User: The target is a DUF3368 domain-containing protein: MISNTSPLILLSKLGKLAILKDLFNNITISKEVQEEVITPNRADAQTIQEAINQNWIKVKESKTKKDLGLGKGENSVILLAHEKKDTLIIDDAAGVKMARSLGIPILRTTSVFFLALKKNLINKEQTIKLLNKLIEEGYYIAPKHYTRLLDKLREK

The starting nanobody, numbered sequentially, is: QVQLQESGGGSVQPGGSLTLSCAASGYDFSELVMGWFRQAPGKENEGVAAISLNGAYTTYADSVKGRFTISRDNAKDTVYLRMNSLKPEDTAIYYCASNVDGYLGFEFYDYWGQGTQVTVSS

Predicted structure:
């Protein structure tokens, strides 16, 4: 499982970075993503640095250095996911489009919460609170998509 | 909106082979992650195999690795499950399913076929 910058920052801000450890045992990031998540020197950066120090967030470099026309972090993790034949946790529309065009499997931050719900790491009430907190942190969800997410909760 | 129709089920002896097919319609097939699931009598539905949009990425349940192969033909809007070295414990109803979220795994499948019976017995 490979992650882009924004899923790590968002989960850390929500106090839920450890969900990634519980679901996947470890996460891989690029050196470029590491630089992006650590540079702000905020509480979320400290939580991510601690996960790297504990060796459940692993830092690797892609062998390929192709320019995909994306930000450095996104470019690097798309190449890494393609090389490792692994799933990429990514939310940005341009990055998602590029990953899908290469056939790279993706996972969105909202989907992390639904996986956690399926594994009983969180309950339905906690899932709704996390979705709402995600929106409060500036994660855009179209009203139709939010309704579809709530409908998924009623099914489960 | 995705419509899925399985075919190719039947009865075989242990050690035999079958290939299941699933025709998809009503959606851009190249945007679907496709999966095969099975349900044996009295058991829960379980994931068997899944395949990414372009077919480059696959995952398998441990119980079928090395025996089953998932593949797809995006020109024919069809996904396949080639089942070799079949065992009595492979007896189940096999379901084709689709995932629009792009996740390669056994979660987030919104659209399901009717199922096709596979029976492995001597």
């Amino acid at each position: 499982m490979i992650s882009n910058t924004s899923p790590l920052i968002l989960l850390s801000k929500l106090g839920k970075l450890a969900i990634l450890k519980d679901l996947f045992n470890n996460i891989t990031i690029s050196k470029e993503v590491q630089e992006e998540v650590i540079t702000p020197n905020r509480a979320d950066a400290q939580t991510i640095q601690e996960a790297i120090n504990q060796n459940w967030i692993k830092v690797k470099e892609s062998k390929t250095k192709k320019d995909l026309g994306l930000g450095k972090g996104e470019n690097s993790v798309i190449l890494l996911a393609h090389e490792k034949k692994d799933t990429l946790i990514i939310d940005d529309a341009a990055g998602v489009k590029m990953a899908r065009s290469l056939g790279i499997p993706i996972l969105r931050t909202t989907s992390v919460f639904f996986l956690a719900l399926k594994k009983n790491l969180i309950n339905k009430e906690q899932t709704i609170k996390l979705l709402n907190k995600l929106i409060e942190e500036g994660y855009y969800i179209a009203p139709k998509h939010y309704t579809r997410l709530l409908d998924k909760l009623r099914e489960k | 909106q995705v419509q899925l129709q399985e075919s190719g089920g039947g009865s075989v002896q242990p050690g035999g082979s079958l290939t299941l097919s699933c025709a998809a319609s009503g959606y851009d097939f190249s945007e679907l992650v496709m999966g095969w699931f099975r349900q044996a009598p009295g058991k829960e539905n379980e994931g068997v195999a899944a395949i990414s949009l372009n077919g480059a990425y696959t995952t398998y349940a441990d119980s079928v690795k090395g025996r089953f192969t998932i593949s797809r033909d995006n020109a024919k809007d069809t996904v396949y499950l080639r089942m070799n070295s079949l065992k009595p414990e492979d007896t189940a109803i096999y379901y084709c399913a689709s995932n629009v979220d792009g996740y390669l795994g056994f979660e987030f499948y919104d659209y399901w076929g009717q199922g096709t019976q596979v029976t492995v017995s001597s």

Reply: Nothing here is measured; all structures and effects on binding are computed predictions.

User: Explain what mutating the binder's Tyr57 to Leu, Tyr103 to Trp and Leu104 to Ile does to binding.

Reply: Tyr57, in CDR2, lies against the target's Lys85, Gly103, Ile104 and Pro105. In CDR3, Tyr103 meets target Leu107, and Leu104 meets target Pro105. Predicted binding is severely impaired, so the parent sequence, the best design so far, stays. The variant has no reliable pose to show which mutation is responsible.

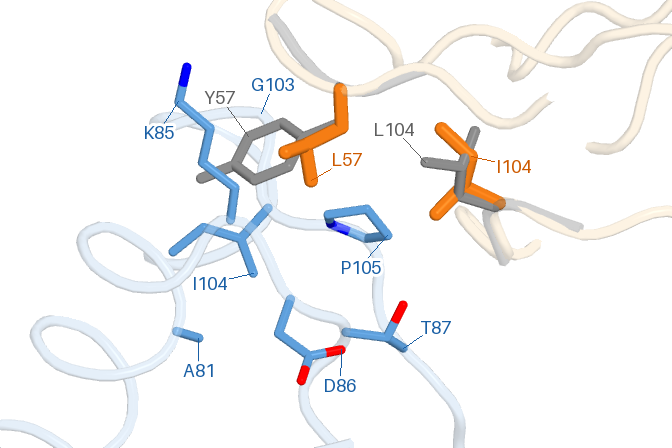
Tyr57 to Leu and Leu104 to Ile are overlaid on the parent's pose, with old side chains gray, new ones orange, and target residues including Lys85 and Pro105 blue. Only one of the repeated predictions is pictured each time, with dashes for its possible hydrogen bonds; the text goes by what most predictions agree on, which may be fewer bonds.

User: Good or bad for binding: Asn54 to Ser with Asp101 to Glu?

Reply: Asn54 hydrogen-bonds to the target's Leu102 backbone and touches its Gly103, while Asp101 forms salt bridges with target Arg148 and Lys152. Bad, by prediction, and neither mutation is kept. Ser54 only grazes Gly103, and Glu101 holds Arg148 and hydrogen-bonds to target Ser111. Losing the links to Leu102 and Lys152 probably outweighs that new bond.

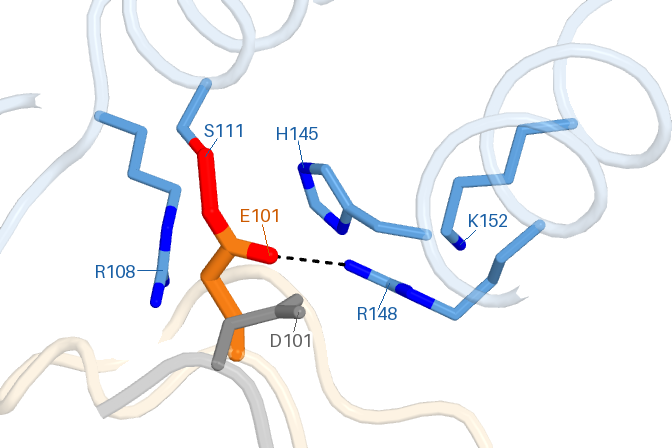
Asp101 to Glu is shown beside target Ser111, Arg148 and Lys152.

User: Is the binder improved by Tyr57 to Met and Tyr103 to Glu?

Reply: These tyrosines cover the target's Pro105 region and Leu107, respectively. It appears not; predicted binding worsens sharply, and the parent sequence stands. No dependable pose emerges, but removing the rings and putting a charge beside a leucine may cost nonpolar contact.

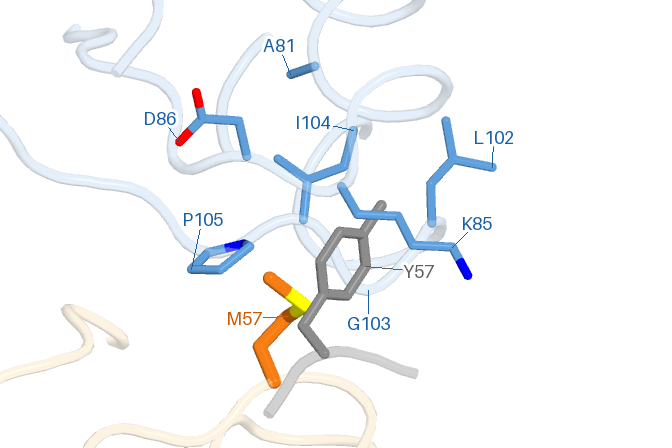
Tyr57 to Met is shown near target Lys85, Ile104 and Pro105.

User: What do Gly102 to Leu and Leu104 to Phe do to binding?

Reply: Gly102 makes a backbone-to-backbone hydrogen bond with target Ile106, and Leu104 rests on target Pro105. The pair greatly impairs modelled binding and is dropped. The binder's placement becomes uncertain; perhaps backbones this close leave little room for a side chain at position 102.

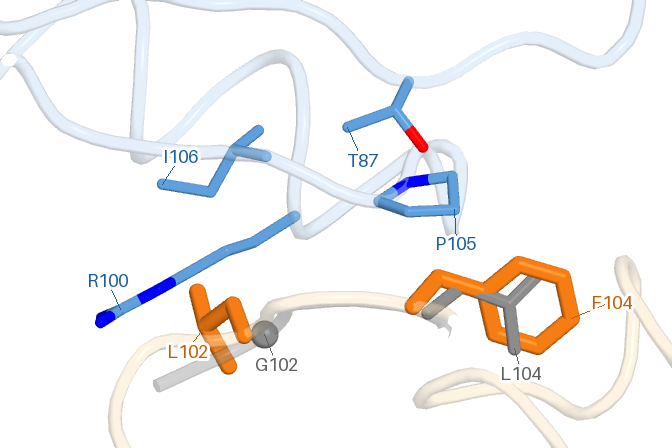
Gly102 to Leu and Leu104 to Phe are shown by target Pro105 and Ile106.

User: Good or bad: Leu53 to Ile, Tyr57 to Phe and Glu107 to Gly?

Reply: Leu53 touches the target's Arg100, Tyr57 its Pro105 region, and Glu107 its Leu115 and Lys118. Very bad, in the prediction, so the parent sequence remains. Without a trustworthy pose, the loss of the glutamate side chain cannot be separated from the subtler mutations.

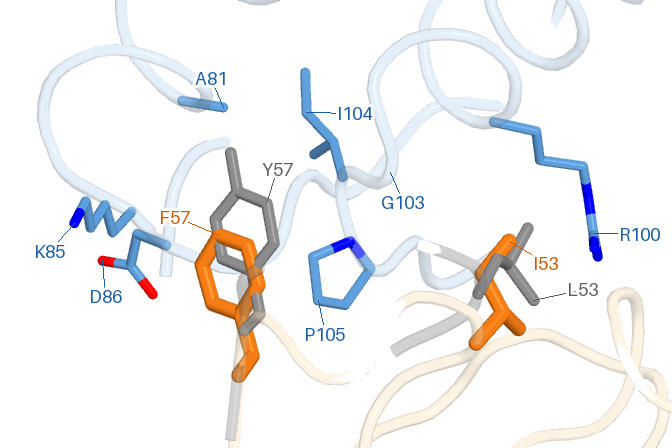
Tyr57 to Phe and Leu53 to Ile are shown with target Lys85, Arg100 and Pro105.

User: Do Ser52 to Tyr and Asn54 to Leu improve the binder?

Reply: Ser52 just brushes target Gly103, and Asn54 bonds to the target's Leu102 backbone. Apparently not; computed binding is far worse, and both are discarded. The complex is not reliably placed, though tyrosine might crowd the target's loop, and leucine's side chain cannot hydrogen-bond.

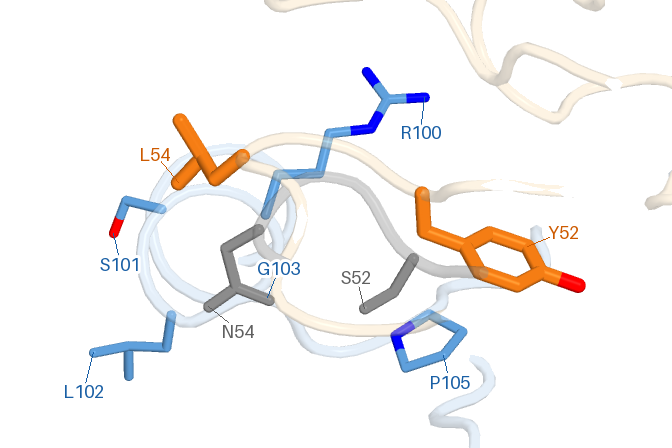
Asn54 to Leu and Ser52 to Tyr are shown near target Leu102 and Gly103.

User: Explain the effect of Tyr103 to Phe with Phe108 to Gly.

Reply: Tyr103 contacts target Leu107, and Phe108 sits against a target helix at Ser111, Phe114 and Leu115. This step is predicted to weaken binding greatly and is not kept. No clear pose results, but glycine would plausibly leave that largely hydrophobic patch uncovered.

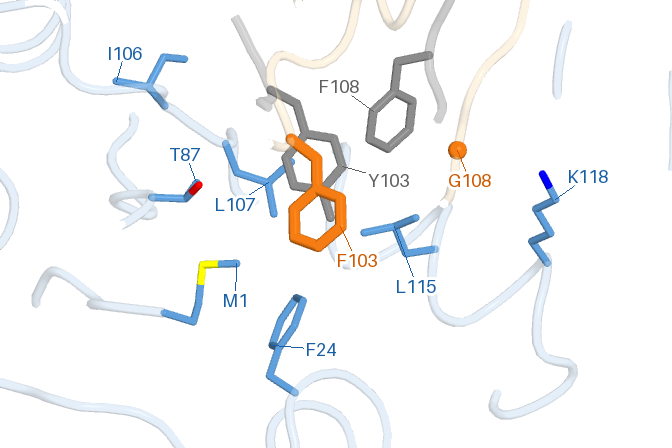
Tyr103 to Phe and Phe108 to Gly are shown with target Leu107 and Leu115.

User: Is Gly102 to Tyr with Glu107 to Gln good or bad?

Reply: Gly102 pairs with the target's Ile106 backbone, and Glu107 lies along its Leu115 and Lys118. Bad, by a wide predicted margin, leaving the parent sequence in place. The pose is uncertain, although crowding at position 102 would fit both this tyrosine and the earlier leucine.

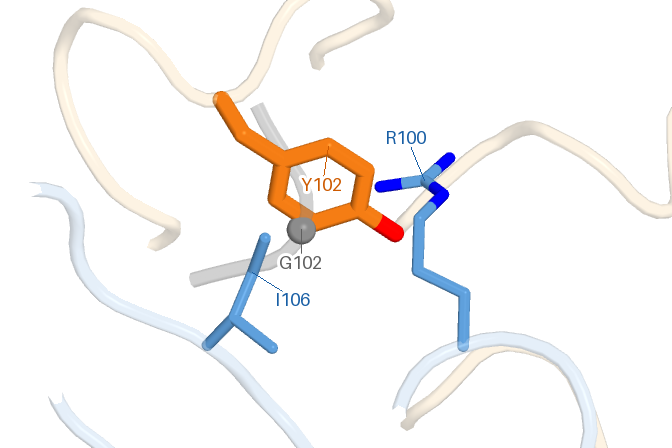
Gly102 to Tyr is overlaid on the parent's pose beside target Arg100 and Ile106.

User: Is the binder improved by Val100 to Tyr, Tyr103 to Ile and Glu107 to Gln?

Reply: Val100 skims the target's Arg100, Tyr103 meets its Leu107, and Glu107 its Leu115 and Lys118. It appears not; expected binding falls steeply, and none is retained. There is no credible pose, so contacts cannot explain the loss.

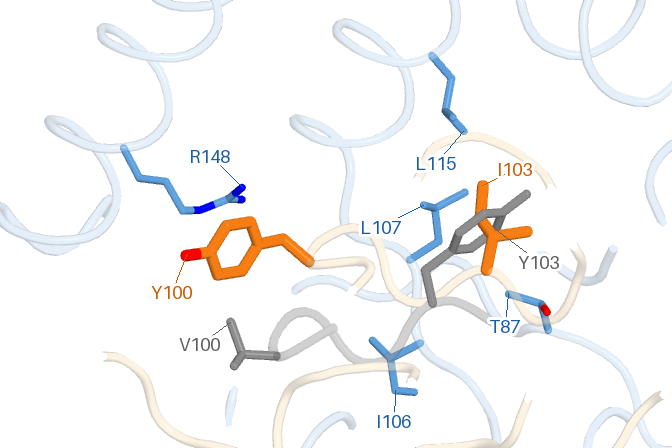
Tyr103 to Ile and Val100 to Tyr are shown with target Leu107, Leu115 and Arg148.

User: What happens to binding with Ser52 to Tyr and Leu104 to Tyr?

Reply: Ser52 lightly touches target Gly103, and Leu104 leans on target Pro105. Predicted binding is heavily impaired, so the parent sequence holds. The binder finds no convincing position, possibly because one or both rings are too bulky beside this loop.

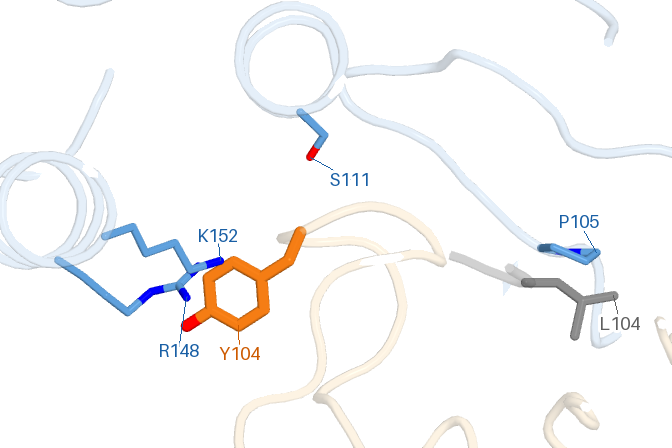
Leu104 to Tyr is overlaid on the parent's pose, with target Pro105 and Ser111 drawn.

User: Good or bad: Leu53 to Phe, Tyr57 to Ser and Tyr103 to His?

Reply: The old residues contact the target's Arg100, Pro105 region and Leu107, respectively. Very bad, as modelled, and the step is rejected. The geometry is unresolved, but serine would probably cover much less of the target than Tyr57 does.

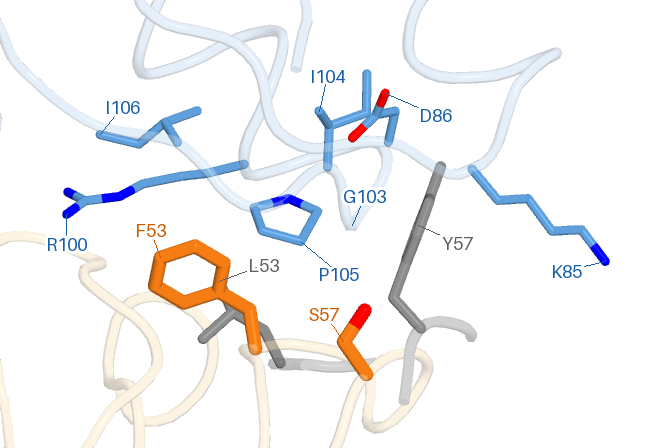
Tyr57 to Ser and Leu53 to Phe are shown near target Lys85, Arg100 and Pro105.

User: Do Glu31 to Asp and Leu53 to Trp make a better binder?

Reply: Glu31, in CDR1, holds target Arg100 through a salt bridge and a backbone hydrogen bond, and Leu53 touches the same arginine. It appears so; predicted binding improves, and this becomes the parent sequence. Asp31 lies against Arg100, keeping the salt bridge without the backbone bond. Trp53 spreads across target Ala99, Arg100 and Ile106, and binder Ser52 gains a hydrogen bond to the target's Gly103 backbone. The broad indole ring may supply the benefit, though neither mutation is tested alone.

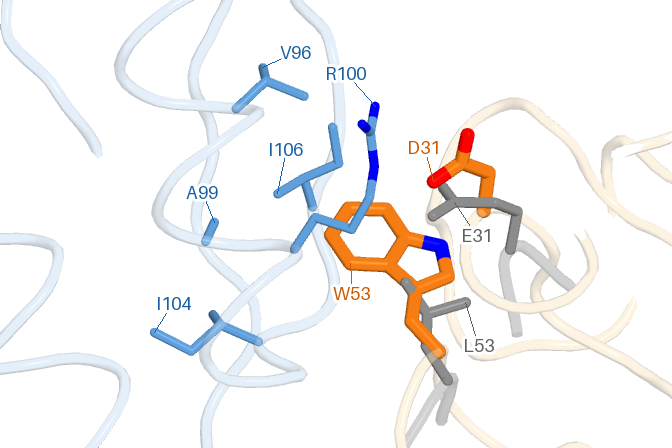
Leu53 to Trp and Glu31 to Asp are shown with target Ala99, Arg100 and Ile106.

User: Explain what Tyr57 to Asp, Glu107 to Arg and Phe108 to Leu do.

Reply: Tyr57 covers the target's Pro105 region, while Glu107 and Phe108 meet its helix around Leu115. Together the mutations strongly impair predicted binding and are set aside. No pose is dependable, but aspartate removes the ring at 57, and arginine could be repelled by target Lys118.

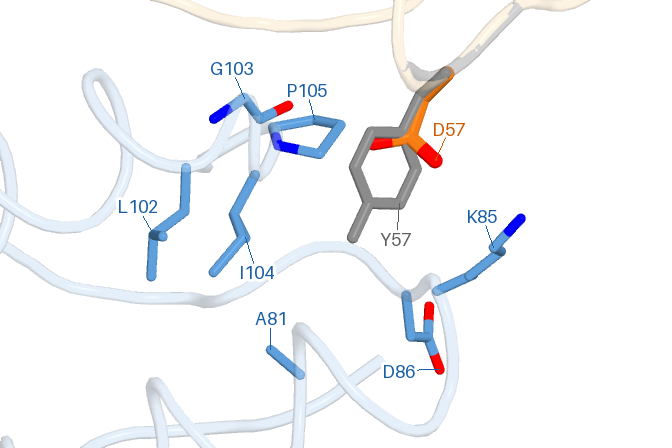
Tyr57 to Asp is overlaid on the parent's pose near target Lys85, Asp86 and Pro105.

User: Good or bad for binding: Asn54 to Thr with Phe108 to Leu?

Reply: Asn54 now only grazes target Ser101, Leu102 and Gly103, and Phe108 contacts target Ser111, Phe114 and Leu115. Good, by prediction, so both join the parent sequence. Thr54 settles against Gly103, Leu108 against Phe114, and binder Glu107 gains a salt bridge to target Lys119. The smaller leucine may let CDR3 sit more favorably on the helix, though threonine could contribute too. This also suggests that Leu108 alone does not explain the previous step's loss.

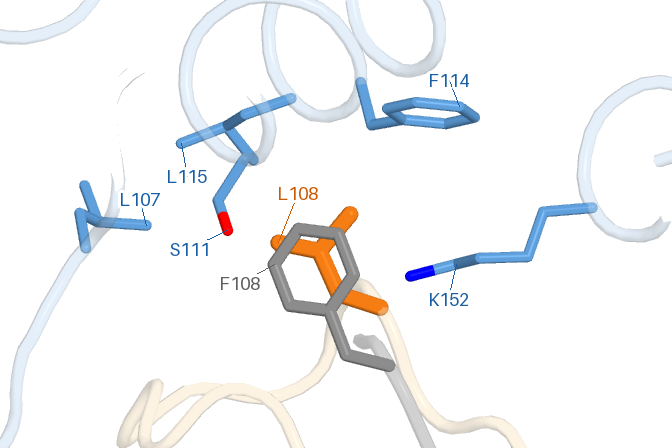
Phe108 to Leu is shown beside target Ser111, Phe114 and Leu115.

User: Is the binder improved by Ser30 to Asp, Asp31 to Glu and Asp110 to Glu?

Reply: Ser30 hydrogen-bonds to target Arg100, Asp31 forms a salt bridge with it, and Asp110 pairs with target Arg148 and Lys152. It appears so; computed binding strengthens, and all three enter the parent sequence. Asp30 scarcely reaches Arg100, the restored Glu31 touches it without a salt bridge, and Glu110 bridges only to Arg148. With polar links lost, the contacts do not explain the gain.

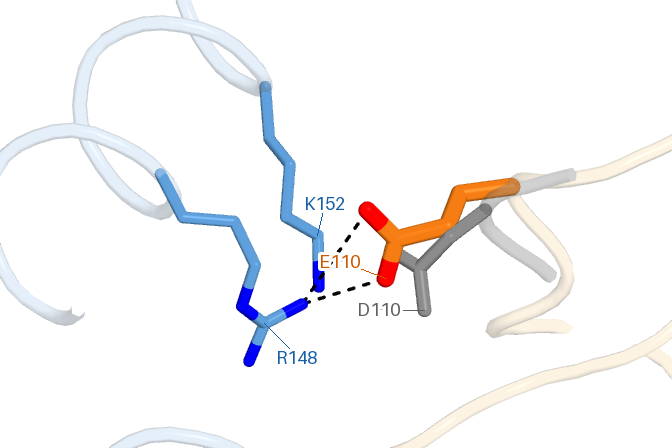
Asp110 to Glu is shown with target Arg148 and Lys152.

User: How do Leu108 to Ile and Glu110 to Asn affect binding?

Reply: Leu108 rests on target Phe114, and Glu110 pairs with target Arg148. They impair predicted binding, so the parent sequence is unchanged. Ile108 shifts to target Ser111 and Leu115, while neutral Asn110 touches Arg148 without a salt bridge. Losing the Phe114 contact, the charge pair or both is the likely cost.

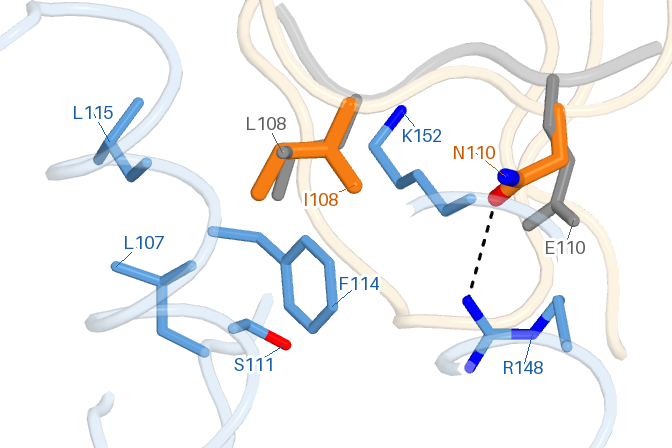
Leu108 to Ile and Glu110 to Asn are shown with target Ser111, Phe114, Leu115 and Arg148.

User: Good or bad: Glu31 to Phe and Ala56 to Lys?

Reply: Glu31 lies against target Arg100, and Ala56 has glancing contact with target Leu102 and Gly103. Very bad, the prediction says, and neither is kept. Phe31 still meets Arg100, and Lys56 brushes target His82 and Leu102. Binder Val100 and Leu108 even gain contact with target Arg148 and Leu115, respectively, so the contacts offer little explanation. Removing an acid and adding a base may be unfavorable against this positively charged surface.

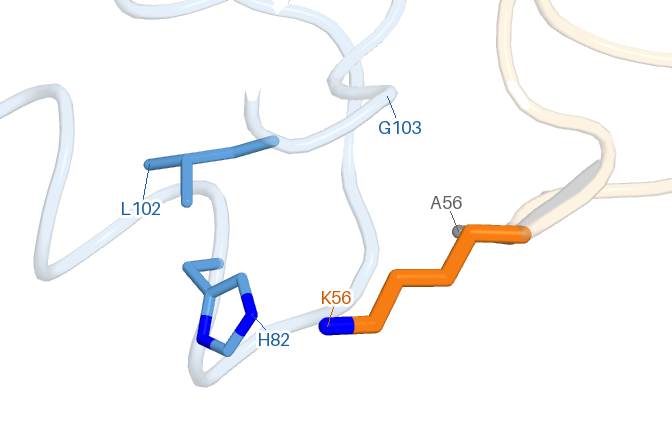
Ala56 to Lys is shown near target His82, Leu102 and Gly103.

User: Which design is best overall?

Reply: It carries Ser30 to Asp, Leu53 to Trp, Asn54 to Thr, Phe108 to Leu and Asp110 to Glu. It is predicted to bind far better than the start, with a confidently modelled interface.

Its sequence is: QVQLQESGGGSVQPGGSLTLSCAASGYDFDELVMGWFRQAPGKENEGVAAISWTGAYTTYADSVKGRFTISRDNAKDTVYLRMNSLKPEDTAIYYCASNVDGYLGFELYEYWGQGTQVTVSS

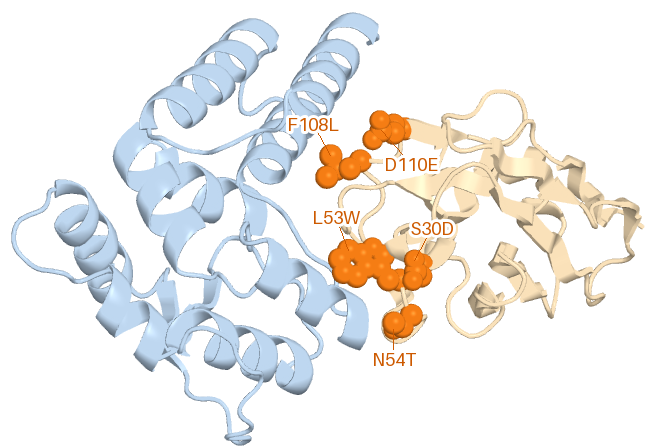
The whole final complex shows the target in pale blue and the binder in pale orange, with side chains that differ from the start as orange spheres.

User: What does this target want from a binder?

Reply: The predictions favor a close fit along the target's loop from Gly103 to Leu107. The binder's Gly102 and Tyr103 pair with the backbone of target Ile106, Tyr57 and Leu104 cover target Pro105, and small, polar Ser52 and Thr54 meet target Gly103. Tyr103 also rests on the target's Leu107 and Leu115.

Around that core, they favor a broad aromatic, Trp53, over target Ala99, Arg100 and Ile106, and a leucine at 108 against target Phe114. Acidic side chains suit the basic surroundings: Asp30 and Glu31 near target Arg100, Asp101 with target Arg148 and Lys152, Glu110 with Arg148, and Glu107 with target Lys119.

They disfavor bulk at binder positions 52 and 102, added positive charge, and replacing Tyr57, Tyr103, Leu104 or Glu107. Every step combines mutations, so each of these single-position preferences remains an inference.